The starting design is a 67-residue minibinder built from two helices, and its target is an acetyltransferase from Eubacteriales. How it sits is uncertain, because the model cannot place it on the target with confidence. All structures here are computed, and so is every verdict on whether a change strengthens, weakens or maintains binding; nothing is measured.

Target sequence: MSSITVRAALADDMQELLNIRREMLAIVNNVPESGISDEIMQRSEEYFRGGDQTTALAYCGERLAGCATICWLAVMPTYSHPSGKRAHIMNVYTRAEFRRMGAARKMVTFLLDEARRRGATSITLDATESGRPLYGALGFRGSEEHMELILN

Starting binder sequence: MSRRRRELRREKIKEIREIEREYERLLEEYIEAKESGDDELAPFLKEELEDLFDEYLDIASQIQELR

A model of the two together, with the target as the first chain:
């Protein structure tokens, strides 16, 4: 039926970016949108405006269906990754009425294509240990070489 | 992370594990349908797999937001 189209967010999309992120945060935290802190929204706006990132917006006709963000990372070049360009995907969200239309997959694919154009050689996302088979559909592979220390 | 956010995260992890199990089951059926040339079943299963993957991506992102 109606198809999903995807494009990169521009400066004029700021209000929609913040609206859909507030919506997602409210759902995730099981609170009304009025309960999302002004501080996290202000920090989100600062990141969308000044962070090294690209956010994909998915539409069904003129209706915003979802978003996904890729964060660009500049790191030390290595022989395997000589550009020093890597990336991290987060902020993936599809509004309930637009689920089962391929929106999330189309947005992530759009961001992977952008990463290739920029010369990024590695893209990560956070997943549960058991999510590895599903990542194969997009070309992701699990790695056991990463360690994380949480500093609260 | 607050106790409430940890509980919400735990619930999302249970949900995503159910999606993973269904995906693996349907993937096996899809591969068999493709190998047998079932031109009606294979496209249907492919669409179901894509729907599950979209849902998986959304929930995985929600889990990250609860860290």
């Amino acid at each position: 039926m109606s198809s999903i189209t995807v494009r990169a967010a521009l400066a004029d999309d700021m209000q929609e970016l913040l609206n859909i992120r507030r919506e997602m945060l409210a759902i995730v935290n099981n609170v009304p949108e009025s309960g999302i802190s002004d501080e996290i929204m202000q920090r989100s706006e600062e990141y969308f405006r000044g962070g090294d990132q690209t956010t994909a917006l998915a539409y069904c006709g003129e209706r915003l269906a979802g978003c996904a963000t890729i964060c660009w990372l500049a790191v030390m070049p290595t022989y395997s990754h000589p550009s020093g360009k890597r990336a991290h995907i987060m902020n993936v969200y599809t509004r309930a009425e637009f689920r089962r239309m391929g929106a999330a997959r189309k947005m992530v694919t759009f961001l992977l294509d952008e990463a290739r154009r920029r010369g990024a050689t590695s893209i990560t996302l956070d997943a549960t240990e058991s999510g590895r088979p599903l990542y194969g559909a997009l070309g992701f592979r699990g790695s056991e070489e990463h360690m994380e220390l949480i500093l609260n | 992370m607050s106790r409430r956010r940890r509980e919400l995260r735990r619930e999302k992890i249970k949900e995503i594990r159910e999606i993973e199990r269904e995906y693996e089951r349907l993937l096996e059926e899809y591969i068999e349908a493709k190998e047998s040339g079932d031109d009606e079943l294979a496209p249907f299963l492919k669409e179901e797999l894509e729907d599950l993957f979209d849902e998986y991506l959304d929930i995985a992102s929600q889990i990250q937001e609860l860290r």

Each design is made from the best so far, the incumbent, and is compared with it. Substitutions are always in the binder, and target residues are identified as such.

We begin with Q62Y and I63F, which put aromatic rings at adjacent positions in helix 2. With the starting placement unsettled, neither original residue has known partners. The design underperforms in silico. Its own placement is just as uncertain, so contacts cannot explain the loss.

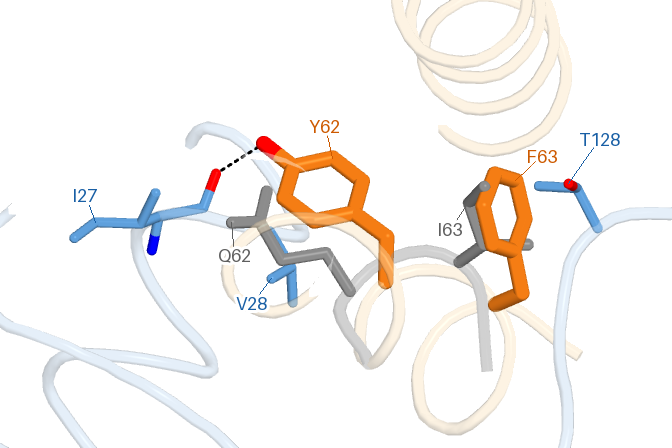
Q62Y and I63F with target I27, V28 and T128; in close-ups, old side chains are gray, new ones orange and target residues blue. Here and below, any dashes link polar atoms that lie close in one sampled model; a bond that most other predictions lack is treated as absent in the text.

D54N and E65S remove two negative charges from helix 2, again at positions without established contacts. Predicted binding is weaker. No dependable pose emerges, and the two effects cannot be separated.

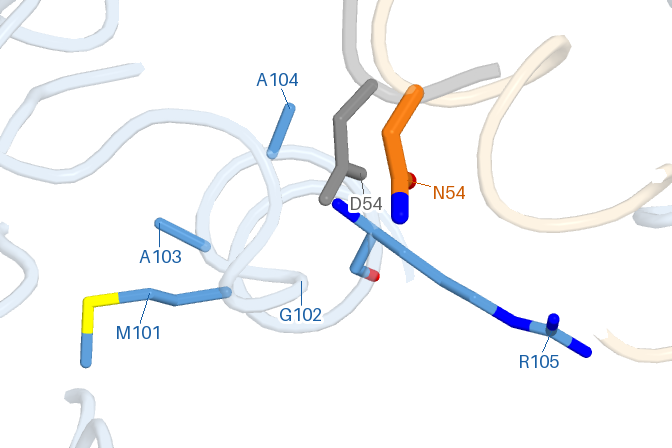
D54N with target residues M101 through R105.

D58H exchanges another helix 2 acid, its partners also unknown, for an imidazole ring. The design scores level with the incumbent. H58 lies against target Y93 and R99, but these contacts bring no advantage, and the substitution is not kept.

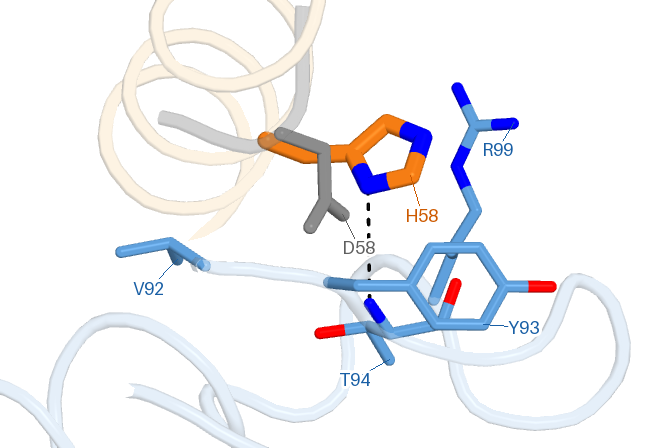
D58H with target V92, Y93, T94 and R99.

In helix 1, R5Q removes a positive charge and Y23W enlarges a ring, both at positions we cannot yet locate on the target. Predicted binding is essentially unchanged. The complex remains unresolved, and the starting design stays the incumbent.

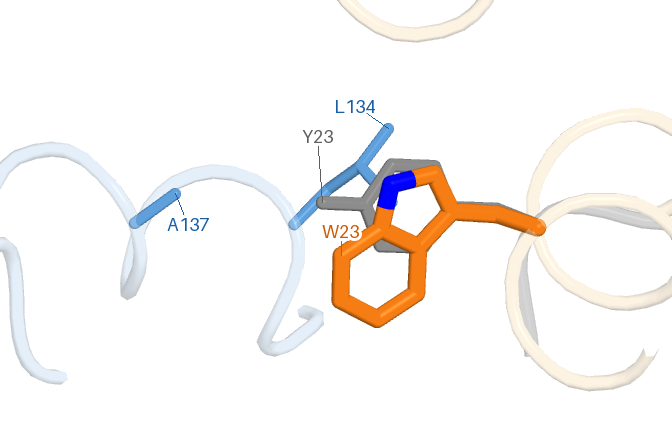
Y23W with target L134 and A137.

D54S and E65P return to the two acids replaced earlier, whose contacts are still undefined. This design scores below the incumbent and has no reliable placement. Proline lacks the backbone NH that a helix uses for hydrogen bonding, which may contribute, although the pair also fared poorly without it.

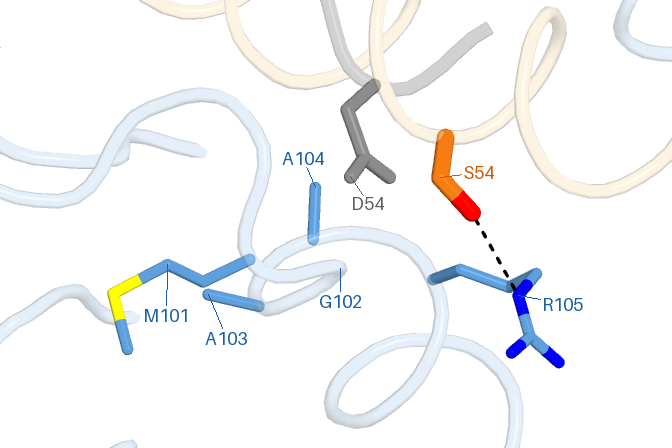
D54S with target residues M101 through R105.

E65R reverses a charge near the end of helix 2, while R67I makes the terminal residue hydrophobic. Neither old side chain has an assigned partner. The result is expected to be a weaker binder, and there is no trustworthy pose to tell us why.

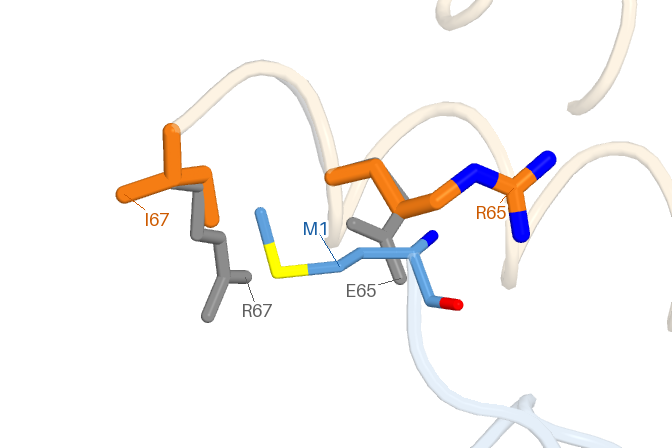
E65R and R67I with target M1, the old binder laid onto the new pose.

D51N and R67K are conservative substitutions at unplaced positions, turning a helix 2 acid into an amide and swapping one terminal base for another. The design performs about as well as the incumbent in silico. N51 touches target R100, and K67 forms a salt bridge with target E148. Plausible contacts alone do not amount to an improvement, and neither change is retained.

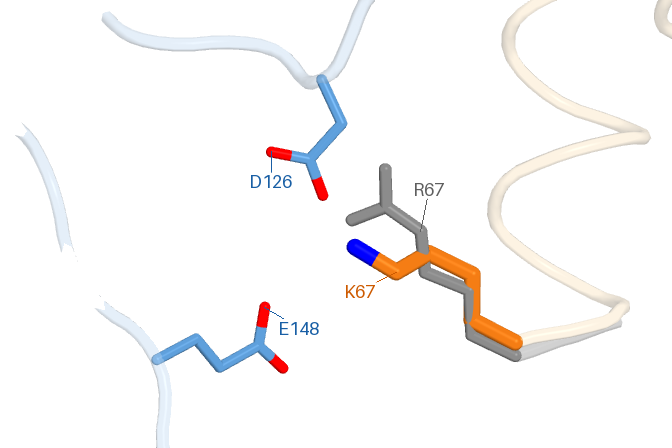
R67K with target D126 and E148.

F53L replaces an aromatic ring in helix 2, with no established contacts, by a smaller aliphatic side chain. The design outperforms the incumbent in silico. It has a well-defined pose, with L53 nestled against target R105, L134 and L138. Leucine probably fits among these two leucines and the arginine's hydrocarbon stem more easily than a rigid ring does. F53L is carried forward, and we can now read the incumbent's contacts.

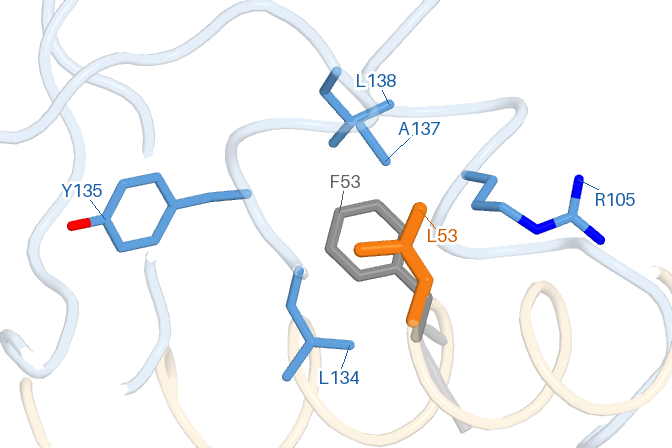
F53L with target R105, L134, Y135, A137 and L138.

Q64K alters a helix 2 glutamine that hydrogen-bonds to target H88 and D126. Predicted binding is weaker. K64 still touches target D126 and makes a salt bridge with target E148, but both hydrogen bonds vanish. Elsewhere, binder R67 loses its salt bridge to target D126, and binder E65 picks up target L25. The new ion pair apparently does not repay the polar contacts it displaces.

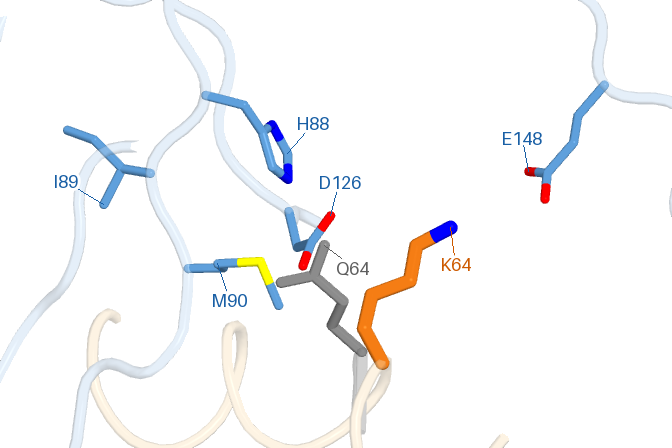
Q64K with target H88, I89, M90, D126 and E148.

D54V changes a residue lying against target G102, A104 and R105, at the start of a target helix. The aspartate hydrogen-bonds to the backbone of target G102 and R105 and forms a salt bridge with that arginine. The design scores far below the incumbent, and its placement becomes uncertain. The first turn of a helix exposes backbone NH groups that suit a carboxylate, so valine likely removes an anchor.

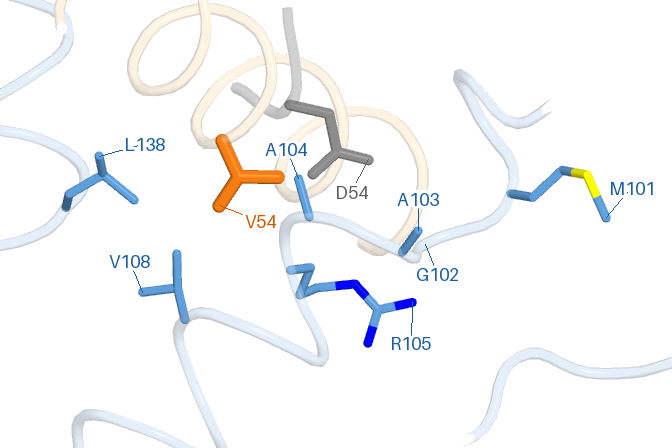
D54V with target M101 through R105, V108 and L138.

E48D shortens a helix 2 acid that pairs with target R100. With it comes R67E, reversing a charge that pairs with target D126 and E148. Predicted binding stays about the same. D48 finds no lasting partner, E67 sits near the like charge of target D126, and binder Q64 loses its hydrogen bond to that residue. These salt bridges therefore seem dispensable here, though the incumbent remains in place.

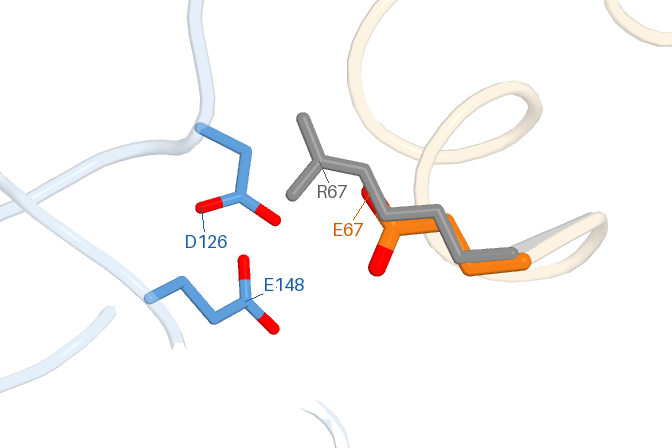
R67E with target D126 and E148.

R4N and Y23V shrink two helix 1 residues. R4 hydrogen-bonds to the backbone of target N29 and N30, while Y23 rests on target P133 and L134. The design underperforms in silico and no longer docks convincingly. The shorter side chains may fail to reach their partners, but either substitution could be responsible.

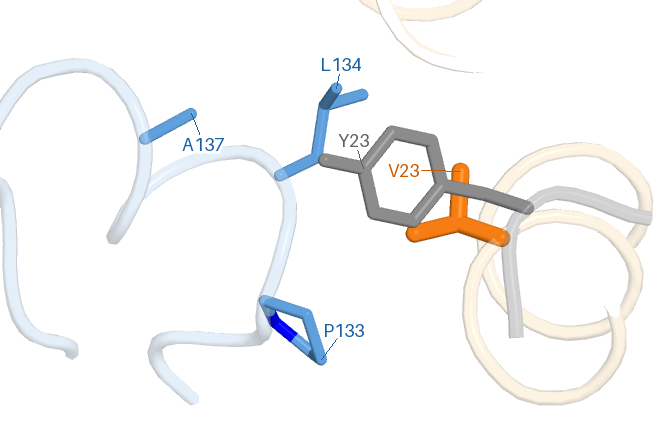
Y23V with target P133, L134 and A137.

E50Y and Q64E act on separate parts of helix 2. E50 contacts target R105 through packing, a salt bridge and a hydrogen bond from its own backbone; Q64 hydrogen-bonds to target H88 and D126. Predicted binding is much stronger. Y50 gives up the salt bridge but retains the packing and backbone bond. E64 keeps the bond to target H88 and adds contact with target M90, despite the nearby negative charge of target D126.

Tyrosine offers arginine a broad aromatic face. Glutamate, like glutamine and unlike lysine, can accept a hydrogen bond from histidine. Either could explain the gain, and both are carried forward.

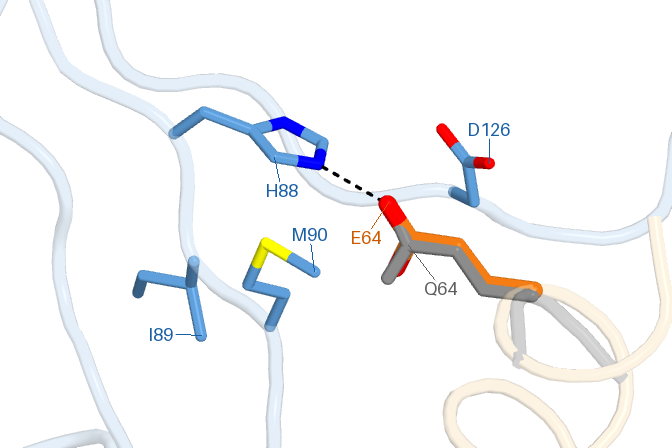
Q64E with target H88, I89, M90 and D126.

E24K changes a helix 1 residue with no persistent target contact. E65P accompanies it, replacing an acid that forms a salt bridge with target R21 and leans on target M24. The design is expected to be a much weaker binder, and the model cannot settle its position. Proline is the likelier cause, since it removes the charge and may distort the helix, but it is not tested alone.

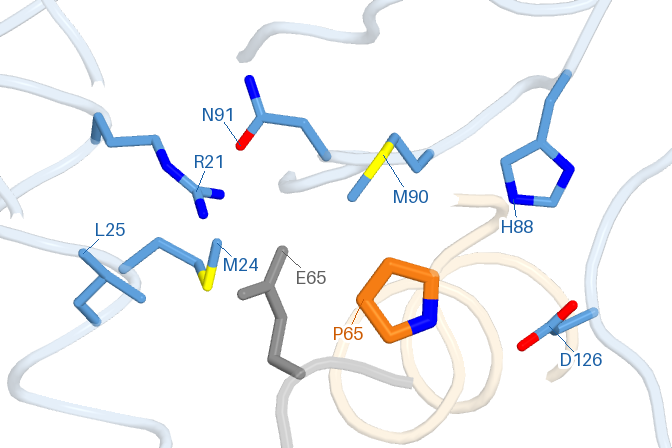
E65P with target R21, M24, L25, H88, M90, N91 and D126, the variant laid onto the earlier design's pose.

R5D and E20W both fall in helix 1. R5 hydrogen-bonds to target N29. E20 hydrogen-bonds to target T128, S130 and the backbone of G131, and also touches target L134. The design underperforms by a wide margin in silico, with no secure pose. A bulky indole is unlikely to reproduce the glutamate's polar network, although the charge reversal at position 5 may matter too.

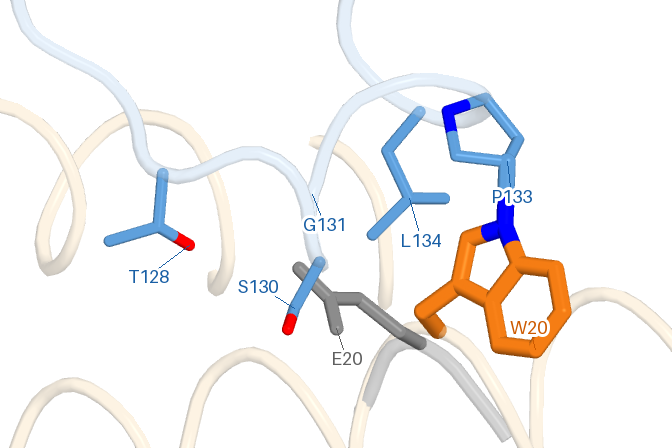
E20W with target T128, S130, G131, P133 and L134.

D54Q puts a longer, neutral polar group in place of the aspartate that engages the backbone of target G102 and R105 and the charge of R105. Predicted binding is far weaker, and the defined pose is lost. Polarity alone seems insufficient. Together with valine, and consistent with the paired asparagine and serine variants, this suggests that the site needs a negative charge, perhaps on a short side chain.

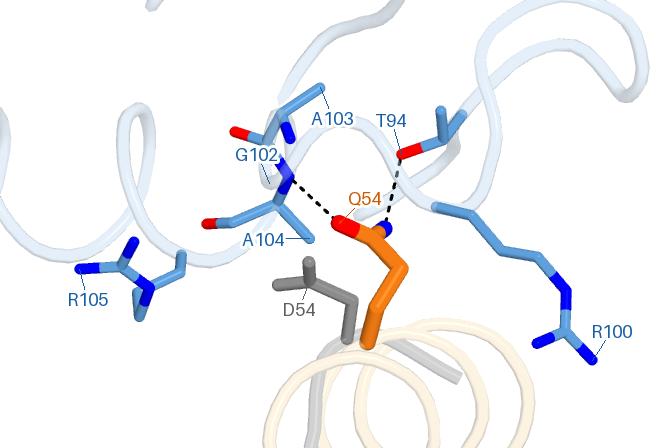
D54Q with target T94, R100, G102, A103, A104 and R105.

D51R and E65W replace two acids, the first paired with target R100 and the second with target R21 beside M24. This design falls far below the incumbent in silico and cannot be placed reliably. Binder R51 would face another positive charge, and W65 would bring bulk without a salt bridge. Their shares of the loss are unknown.

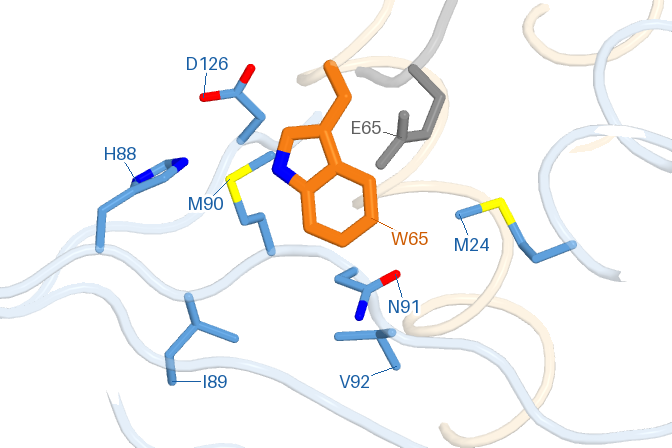
E65W with target M24, H88 through V92 and D126, the variant laid onto the earlier design's pose.

R5E, on its own, reverses the charge of the residue that hydrogen-bonds to target N29. The expected binding is much weaker. E5 holds no stable contact, and distant parts of the interface shift. Binder Y56 loses its contacts with target T128 and G131, while binder L57, D58 and E65 gain target V108, R99 and L25, respectively. The arginine may help set the register of the whole binder, which would also make R5D a suspect in the earlier pair.

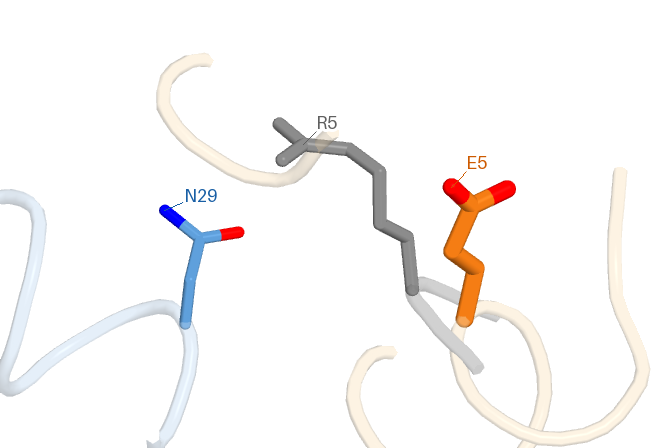
R5E with target N29.

D51N and Y56H are both in helix 2. D51 touches target R100 and forms a salt bridge with it; Y56 hydrogen-bonds to target T128 and lies against target G131, L134 and Y135. The design scores above the incumbent. N51 stays against target R100 without the salt bridge. H56 leaves target T128 and G131, retains L134 and Y135, and gains a hydrogen bond to Y135.

Around them, binder E47 pairs with target R105, L53 trades target R105 for Y135, and L57 reaches target V108. Binder Y50 loses its backbone bond to target R105, and D54 its bond to target G102. The smaller ring may let helix 2 settle into the hydrophobic patch. D51N appeared earlier in a neutral pair, but on a different background, so the credit cannot be divided. Both substitutions are kept.

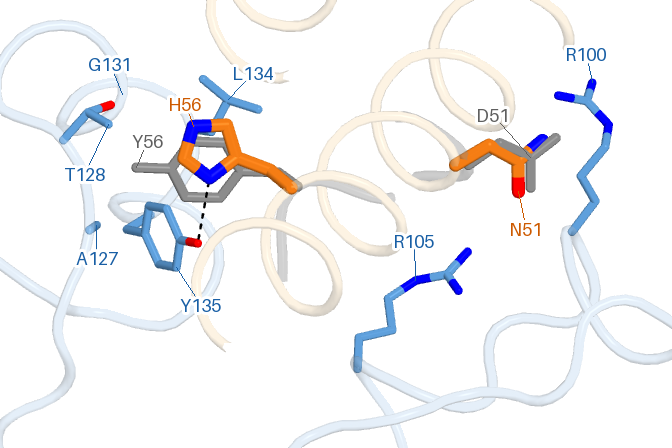
Y56H and D51N with target R100, R105, A127, T128, G131, L134 and Y135.

This is the best design overall, combining E50Y, D51N, F53L, Y56H and Q64E. It has a confidently modelled interface and is expected to be a much stronger binder than the starting design.

Final binder sequence: MSRRRRELRREKIKEIREIEREYERLLEEYIEAKESGDDELAPFLKEELYNLLDEHLDIASQIEELR

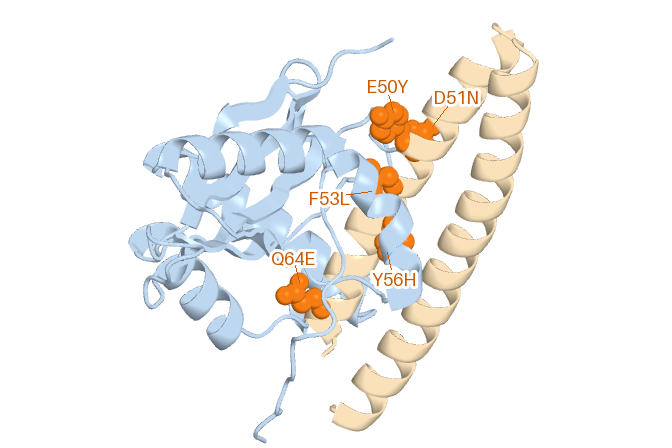
The final complex, with the target pale blue, the binder pale orange and side chains that differ from the start as orange spheres.

The predictions favor a binder whose second helix carries most of the interface. The clearest preferences are aspartate at 54, against the target helix start around G102 to R105, and leucine rather than phenylalanine at 53. Binder L53, H56 and L57 together cover the patch formed by target V108, L134, Y135 and L138. Tyrosine at 50 beside target R105, neutral asparagine at 51, histidine at 56 and a hydrogen-bond acceptor at 64 for target H88 are favored as members of pairs. In helix 1, arginine at 5 is preferred over an acid beside target N29.

With less direct evidence, the predictions also favor keeping binder R4 for the target backbone at N29 and N30, E20 for target T128 and S130, Y23 for target L134, and E65 for target R21. The salt bridges from binder positions 48 and 67 look more negotiable. What to avoid, by these computations, is a neutral residue at 54, an acid at 5 and lysine at 64, and probably also arginine at 51, a bulky ring at 20 and any loss of the acid at 65.